Changing a minibinder against PhoB

Our target is PhoB, the phosphate regulon response regulator of a two-component system in Thermosporothrix.

Target sequence: MTSIRQNEEGNPKQKTVLVIEDDTCNAEMLTLMLQQETPYSVISLTEDLEPTYLIRRVREIDPALLLLDYRLPRTTGLELYDRLQAIQELQHIPTIVITAGIERDQQEELEKRKIPLIYKPFEMDDFLRSIEEIIE

Starting minibinder: MRKRISLRRALEIMLRIARKLLERGSAKDVFFKRLDDGSLVFTFRNKKNGRPFTIYIRNRERR

In silico complex, binder last:
Amino acid sequence: MTSIRQNEEGNPKQKTVLVIEDDTCNAEMLTLMLQQETPYSVISLTEDLEPTYLIRRVREIDPALLLLDYRLPRTTGLELYDRLQAIQELQHIPTIVITAGIERDQQEELEKRKIPLIYKPFEMDDFLRSIEEIIE
Amino acid sequence: MRKRISLRRALEIMLRIARKLLERGSAKDVFFKRLDDGSLVFTFRNKKNGRPFTIYIRNRERR
């Protein structure tokens, strides 16, 4: 196959999964699993998880999917999601919340927003399928 | 649609990940257990604080 016109450089078409998780071991495990088993690029944020900083990074990265731990050091996944949704240019970014457990009222608030929820511990193939179903 | 990952393939994936986490020093321990139904459980312990994180692989193969 020979192309006369220039193709774009790098991988701007490669979709990125952004992981927001304060446990560095968990974040690296998720990163390795996704890198190994999907074609996606992965960026994880594990330190200095202040909400204003997180919003700026989501804007800069513009991920194809946000994987968001429900319990974060300075906010919840739901609160962060609502702040992101208040910004029109970020409303298109799909989000999955990951949690070890939440109260019934917290689960109902996620359901109202149609945010998929993955409980920990999770099954590997189910996890990977959930990611692909949303991105593809 | 993603095709289901076989139990053997999933084990290979998790063992490779476990090796990398231990080599990089992100995990201090990885525990592996096979359940009665053939399902696999991996628990990773954060090197810094010892917190566990668990992934399981369901045995969907009959017998």

Every structure and effect here is computed, by comparing predicted complexes, and none is measured.

We begin with Met1Val + Lys20Trp, and predicted binding stays about level. The binder's Met1 only grazes the target, so it has little to lose. On the binder's helix, tryptophan keeps the lysine's contact with target Leu32 and reaches target Glu28, while binder Arg24 loses its salt bridge to that glutamate. The starting design remains our template, the best so far, on which each trial is built.

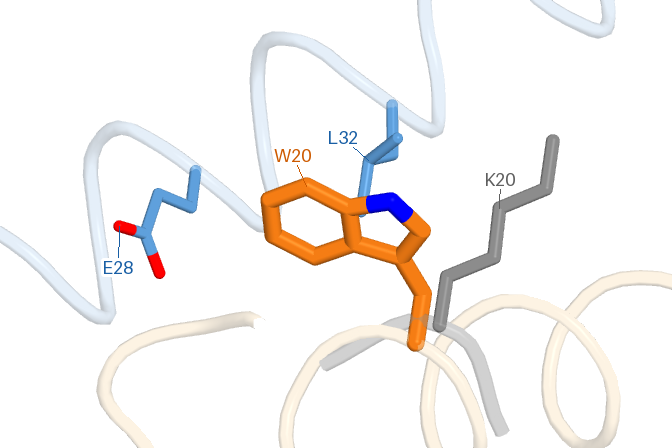
Lys20Trp beside target Glu28 and Leu32, with the old side chain gray, the new one orange and target residues blue. Each close-up shows one of several predicted models, with close polar atoms joined by dashes; the text goes by what most predictions agree on, which may be fewer bonds.

Next is Asn49His + Ile55Ser, which, if tested, should come out behind the template. Loop position 49 only brushes target Asp23 either way. But Ile55, on the binder's third strand, rests against target Met29, Phe122 and Met124, and a small, polar serine scarcely reaches this patch. The lost hydrophobic packing is the likelier cause.

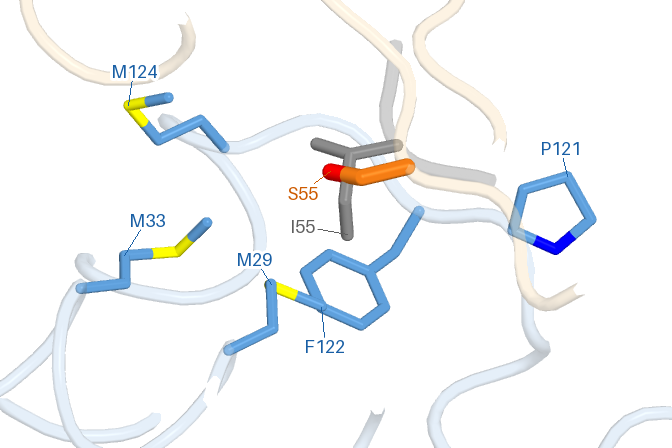
Ile55Ser with target Met29, Met33, Pro121, Phe122 and Met124.

The Ile17Phe + Arg24His + Ile55Val variant should bind about as well as the template. On the binder's helix, phenylalanine adds target Met29 and Gln36 to the isoleucine's Leu32 and Met33, while histidine gives up the salt bridge to target Glu28. Valine at 55 loses target Met29 but holds Phe122 and Met124. A smaller side chain seems acceptable there if it stays hydrophobic, though gains and losses may be cancelling.

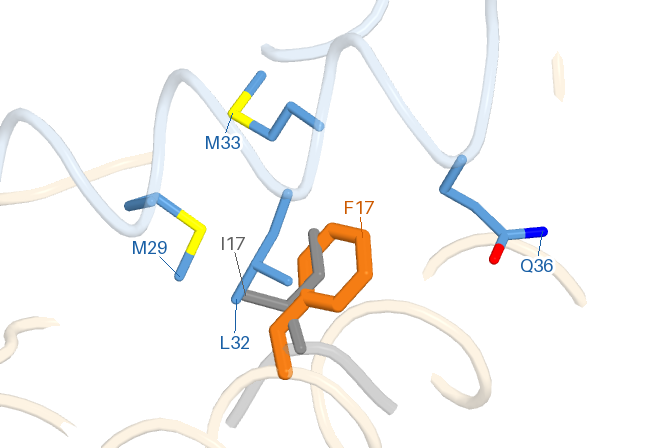
Ile17Phe among target Met29, Leu32, Met33 and Gln36.

With Arg2Met + Lys3Ala + Ile17Phe, the binder is expected to bind less tightly. The phenylalanine makes the same contacts as before, and position 3 stays at the fringe. In the binder's opening loop, methionine loses the arginine's salt bridge to target Glu132, its hydrogen bond to the Glu37 backbone and its packing around Leu128. That may be the cost, but this trial doesn't isolate it.

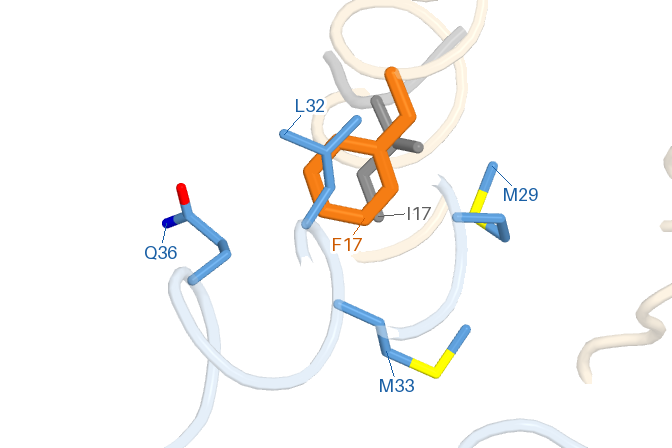
Ile17Phe with target Met29, Leu32, Met33 and Gln36 around it.

For Phe53Lys + Ile57Tyr, the predicted outcome is little change. Both sit on the binder's third strand. Phe53 lies against target Asn26, Met29, Lys120 and Phe122; the lysine instead lies along Asp23 and Asn26, with its charge near the like charge of Lys120. Position 57 hardly meets the target in either form. Apparently the binder can spare the ring at 53.

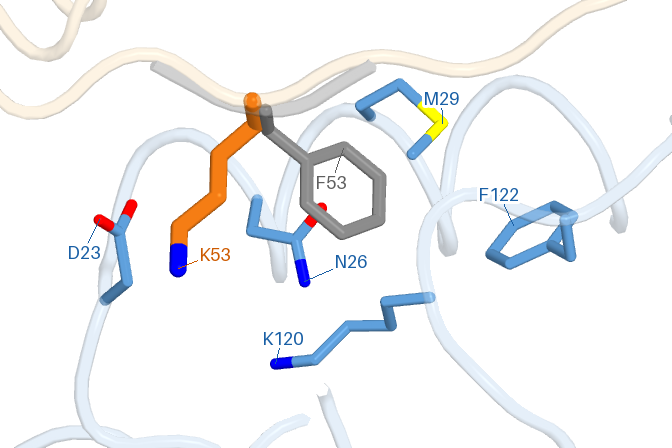
Phe53Lys near target Asp23, Asn26, Met29, Lys120 and Phe122.

Now consider Ser26Arg + Arg60Tyr, which leaves predicted affinity about as it is. At loop position 26, a hydrogen bond to target Glu28 becomes a salt bridge, with added packing against target Thr24 and Cys25. In the binder's tail, tyrosine gives up the arginine's salt bridges to target Glu123, Asp125 and Asp126. The changes may offset each other, or these charge pairs may be worth little.

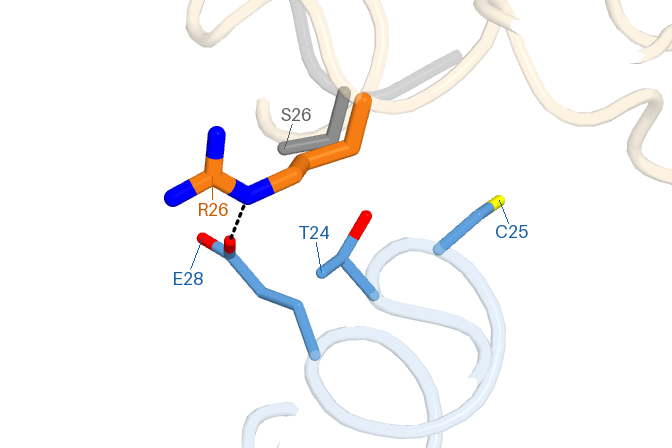
Ser26Arg beside target Thr24, Cys25 and Glu28.

Given Asn46Thr + Phe53Gln, predicted binding drops. Asn46, on the binder's second strand, hydrogen-bonds to target Asp23 and touches Cys25; threonine keeps only the Cys25 contact. Glutamine at 53 forms its own bond to Asp23 but leaves target Met29 and Phe122. Since the lysine variant left those too without a net cost, suspicion falls on position 46.

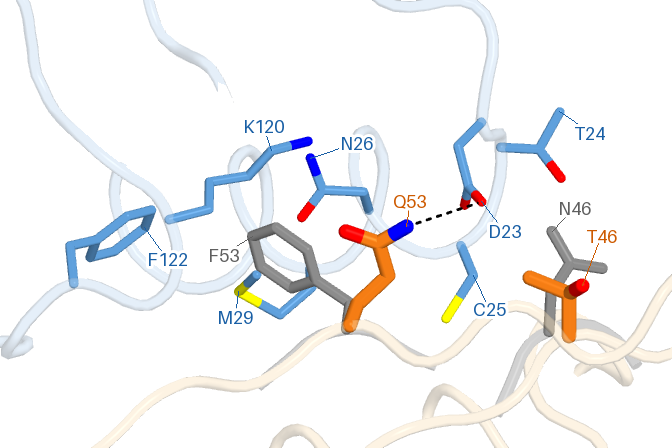
Phe53Gln + Asn46Thr with target Asp23, Cys25, Asn26, Met29 and Phe122.

If Ala27Trp + Asn46Leu is tested, it should come out far behind the template. Leucine still touches target Cys25, but its side chain cannot hydrogen-bond to Asp23. The tryptophan, in a binder loop, only skims Cys25, as the alanine does. Binder Leu21 and Ile55 also both lose target Met29, so the damage may extend beyond one bond to how the binder is seated.

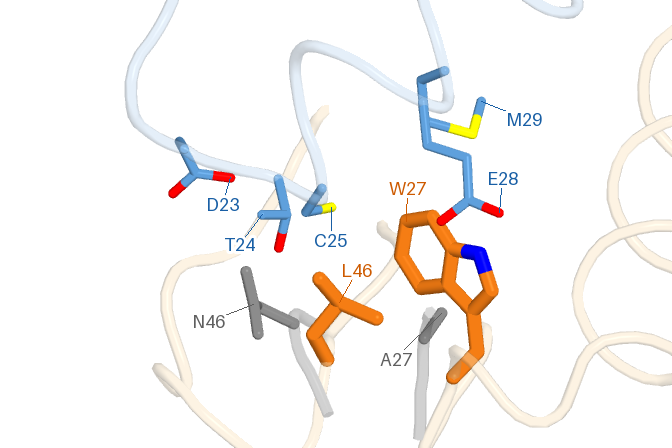
Asn46Leu + Ala27Trp near target Asp23, Thr24, Cys25, Glu28 and Met29.

The Arg4Met + Leu21Ala + Arg24Met variant should bind less tightly than the template. Loop position 4 is marginal before and after. On the binder's helix, Leu21 covers target Glu28, Met29 and Leu32, whereas alanine reaches only Met29. Methionine at 24 touches Glu28 without a salt bridge. We have seen level results without that bridge, so the shortened side chain at 21 is the better suspect.

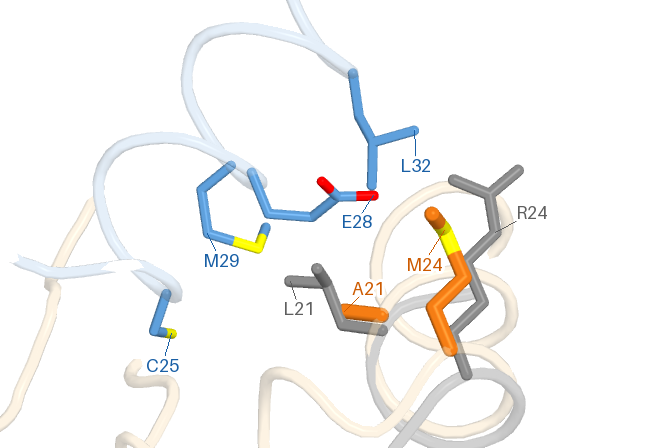
Leu21Ala + Arg24Met facing target Cys25, Glu28, Met29 and Leu32.

With Arg2Gly + Thr54Leu, the binder is expected to bind about as tightly. Glycine keeps only a backbone hydrogen bond to target Arg129, and binder Lys3 adds another. On the third strand, leucine sits against target Pro121 just as threonine does. So Arg2, for all its contacts, looks dispensable in this combination, and we should hesitate to blame its loss for the methionine variant's result.

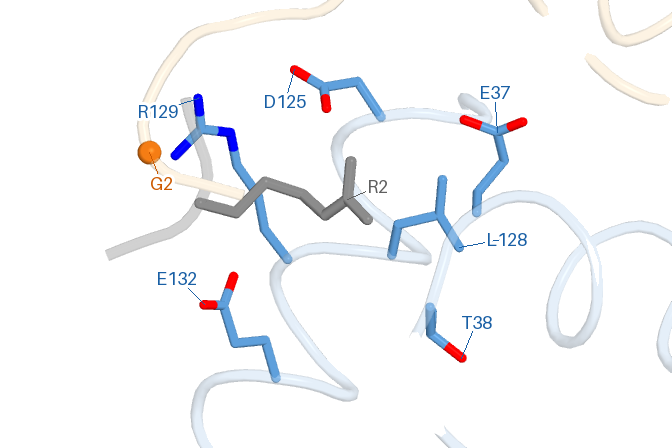
Arg2Gly with target Glu37, Leu128, Arg129 and Glu132.

For Arg2Lys + Asn46Gln, the predicted outcome is a loss. Lysine preserves the salt bridge to target Glu132 and the backbone bond to Arg129, which is more than glycine manages. Glutamine keeps the asparagine's amide but, being longer, touches target Cys25 without bonding to Asp23. This suggests that position 46 needs the right reach as well as the right chemistry.

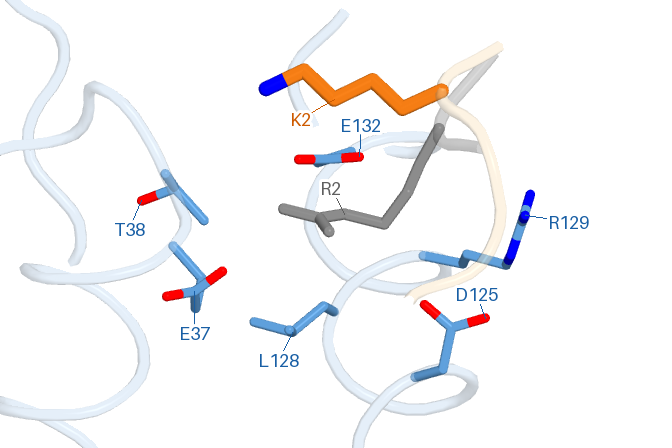
Arg2Lys with target Glu37, Leu128, Arg129 and Glu132.

Now take Ile13Val + Pro52Glu, which improves predicted affinity. On the binder's helix, valine keeps the isoleucine's contacts with target Glu37 and Met124 and adds Gln36. Position 52, on the third strand, has no lasting target contact in either form, but its neighbor Phe53 shifts from target Lys120 and Phe122 toward Cys25. The binder may be settling differently, though the contacts don't say which change helps. Both go into the new template.

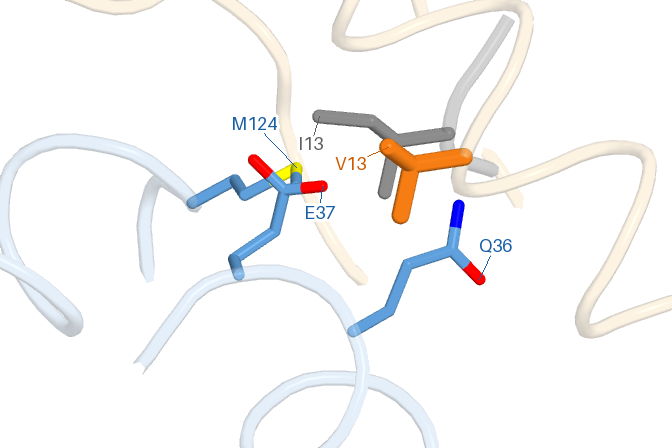
Ile13Val beside target Gln36, Glu37 and Met124.

Given Ile5Lys + Ile55Phe + Tyr56Asn, predicted binding drops sharply. In the opening loop, lysine gains a salt bridge to target Glu37, and phenylalanine at 55 adds target Met33 and Glu123. At 56, asparagine keeps the backbone hydrogen bonds to target Phe122 and Met124 but loses the tyrosine's packing against Phe122 and Glu123. That lost cover, or crowding by the larger residue at 55, may outweigh the new contacts.

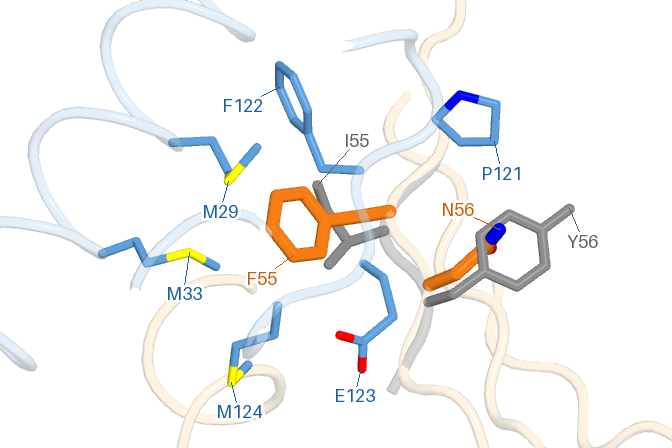
Ile55Phe + Tyr56Asn along target Met29, Met33, Pro121, Phe122, Glu123 and Met124.

If Leu21Glu + Phe44Tyr + Ile55Lys is tested, it should come out far behind the template. The prediction finds no reliable placement for this binder, so we can read only the old contacts. All three original side chains, from the helix and the second and third strands, touch target Met29. Bringing charges and a hydroxyl into that hydrophobic cluster would plausibly disrupt it.

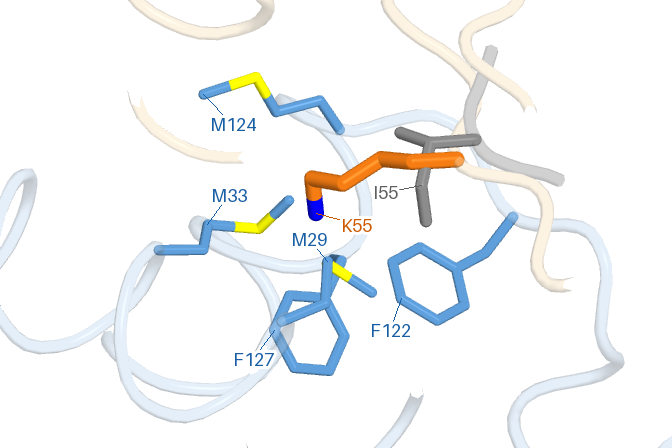
Ile55Lys, laid onto the template's pose, with target Met29, Met33, Phe122, Met124 and Phe127.

The Arg16His + Lys20Met + Leu21Tyr variant should bind less tightly than the template. Along the binder's helix, histidine loses a hydrogen bond to target Gln36, methionine keeps the contact with Leu32, and tyrosine holds Glu28 and Met29 but loses Leu32. Binder Ser26 and Asn46 also lose their bonds to target Glu28 and Asp23. Perhaps the bulky ring at 21 displaces this part of the binder.

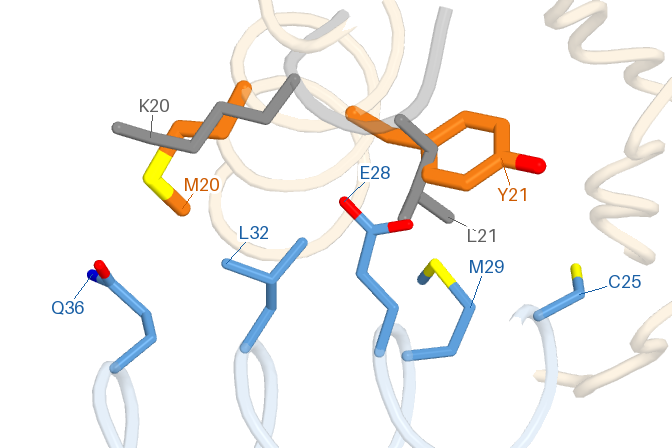
Leu21Tyr + Lys20Met facing target Cys25, Glu28, Met29, Leu32 and Gln36.

With Arg16Val + Phe53Gly, the binder is expected to bind about as tightly. Valine touches target Gln36 without the arginine's hydrogen bond, so that bond seems optional. Glycine gives up the ring's contacts with target Cys25, Asn26 and Met29, but binder Phe44 picks up Cys25 and Asn26, which may compensate.

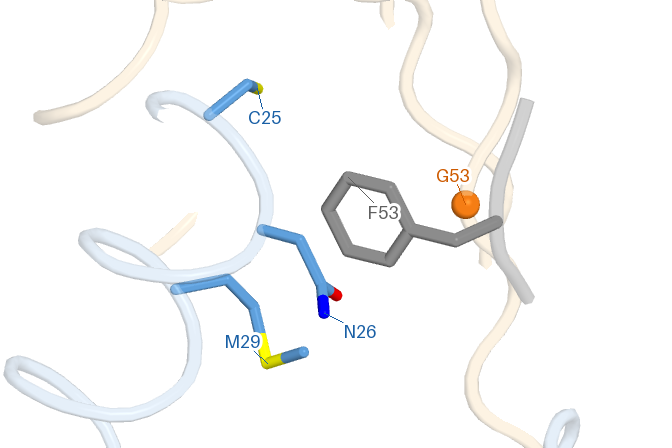
Phe53Gly with target Cys25, Asn26 and Met29.

For Arg9His + Phe53His + Thr54Ile, the predicted outcome is an improvement. On the helix, His9 exchanges a salt bridge with target Glu37 for a hydrogen bond and packing. His53 hydrogen-bonds to target Asp23 and lies against Asn26, while binder Phe44 again picks up target Cys25 and Asn26. Ile54 keeps the contact with target Pro121. A polar ring may suit this acidic edge, but glutamine also bonded to Asp23 in a variant that fell behind, so we cannot credit that bond alone. All three changes are kept.

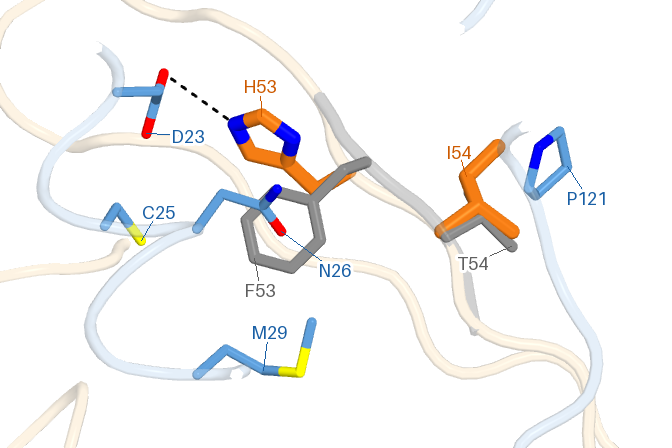
Phe53His + Thr54Ile with target Asp23, Cys25, Asn26, Met29 and Pro121.

That gives us the best design of the run, carrying Arg9His + Ile13Val + Pro52Glu + Phe53His + Thr54Ile. It is predicted to bind better than the start, with a confidently modelled interface.

Final minibinder: MRKRISLRHALEVMLRIARKLLERGSAKDVFFKRLDDGSLVFTFRNKKNGREHIIYIRNRERR

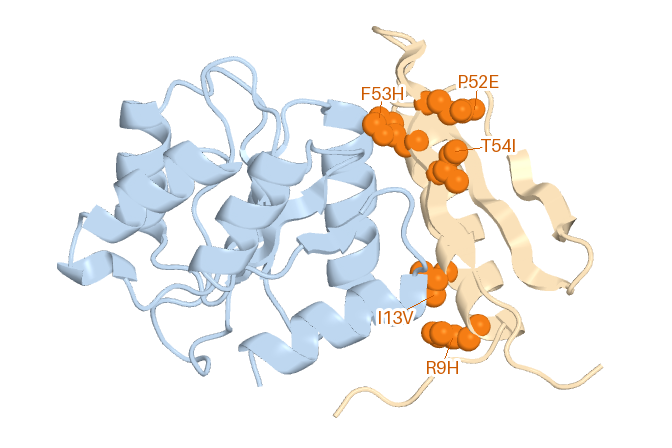
The final complex, with the target pale blue, the binder pale orange and side chains that differ from the start as orange spheres.

So what does this target want? Since the changes come in groups, our answers are inferences. The predictions favor hydrophobic cover over target Met29, Leu32, Met33, Phe122 and Met124, supplied by binder positions 13, 17, 21, 44 and 55. They favor leucine at 21, isoleucine or valine at 55, and a branched hydrophobe at 13. Beside these, the binder's backbone at 56 pairs with target Phe122 and Met124, and its tyrosine is worth keeping.

At the polar rim, the predictions favor asparagine at binder position 46, bonded to target Asp23; every variant that replaces it falls behind. The best combination also has histidines at 9 and 53, facing target Glu37 and Asp23, glutamate at 52 and isoleucine at 54. Binder positions 2, 16, 20, 24, 53 and 60 can each change in some combination without a predicted cost.

What the predictions disfavor is charge or polarity in the cluster around target Met29, much smaller or bulkier side chains at binder positions 21 and 55, and giving up the hydrogen bond at 46. Extra contacts or salt bridges alone are no assurance of better predicted binding.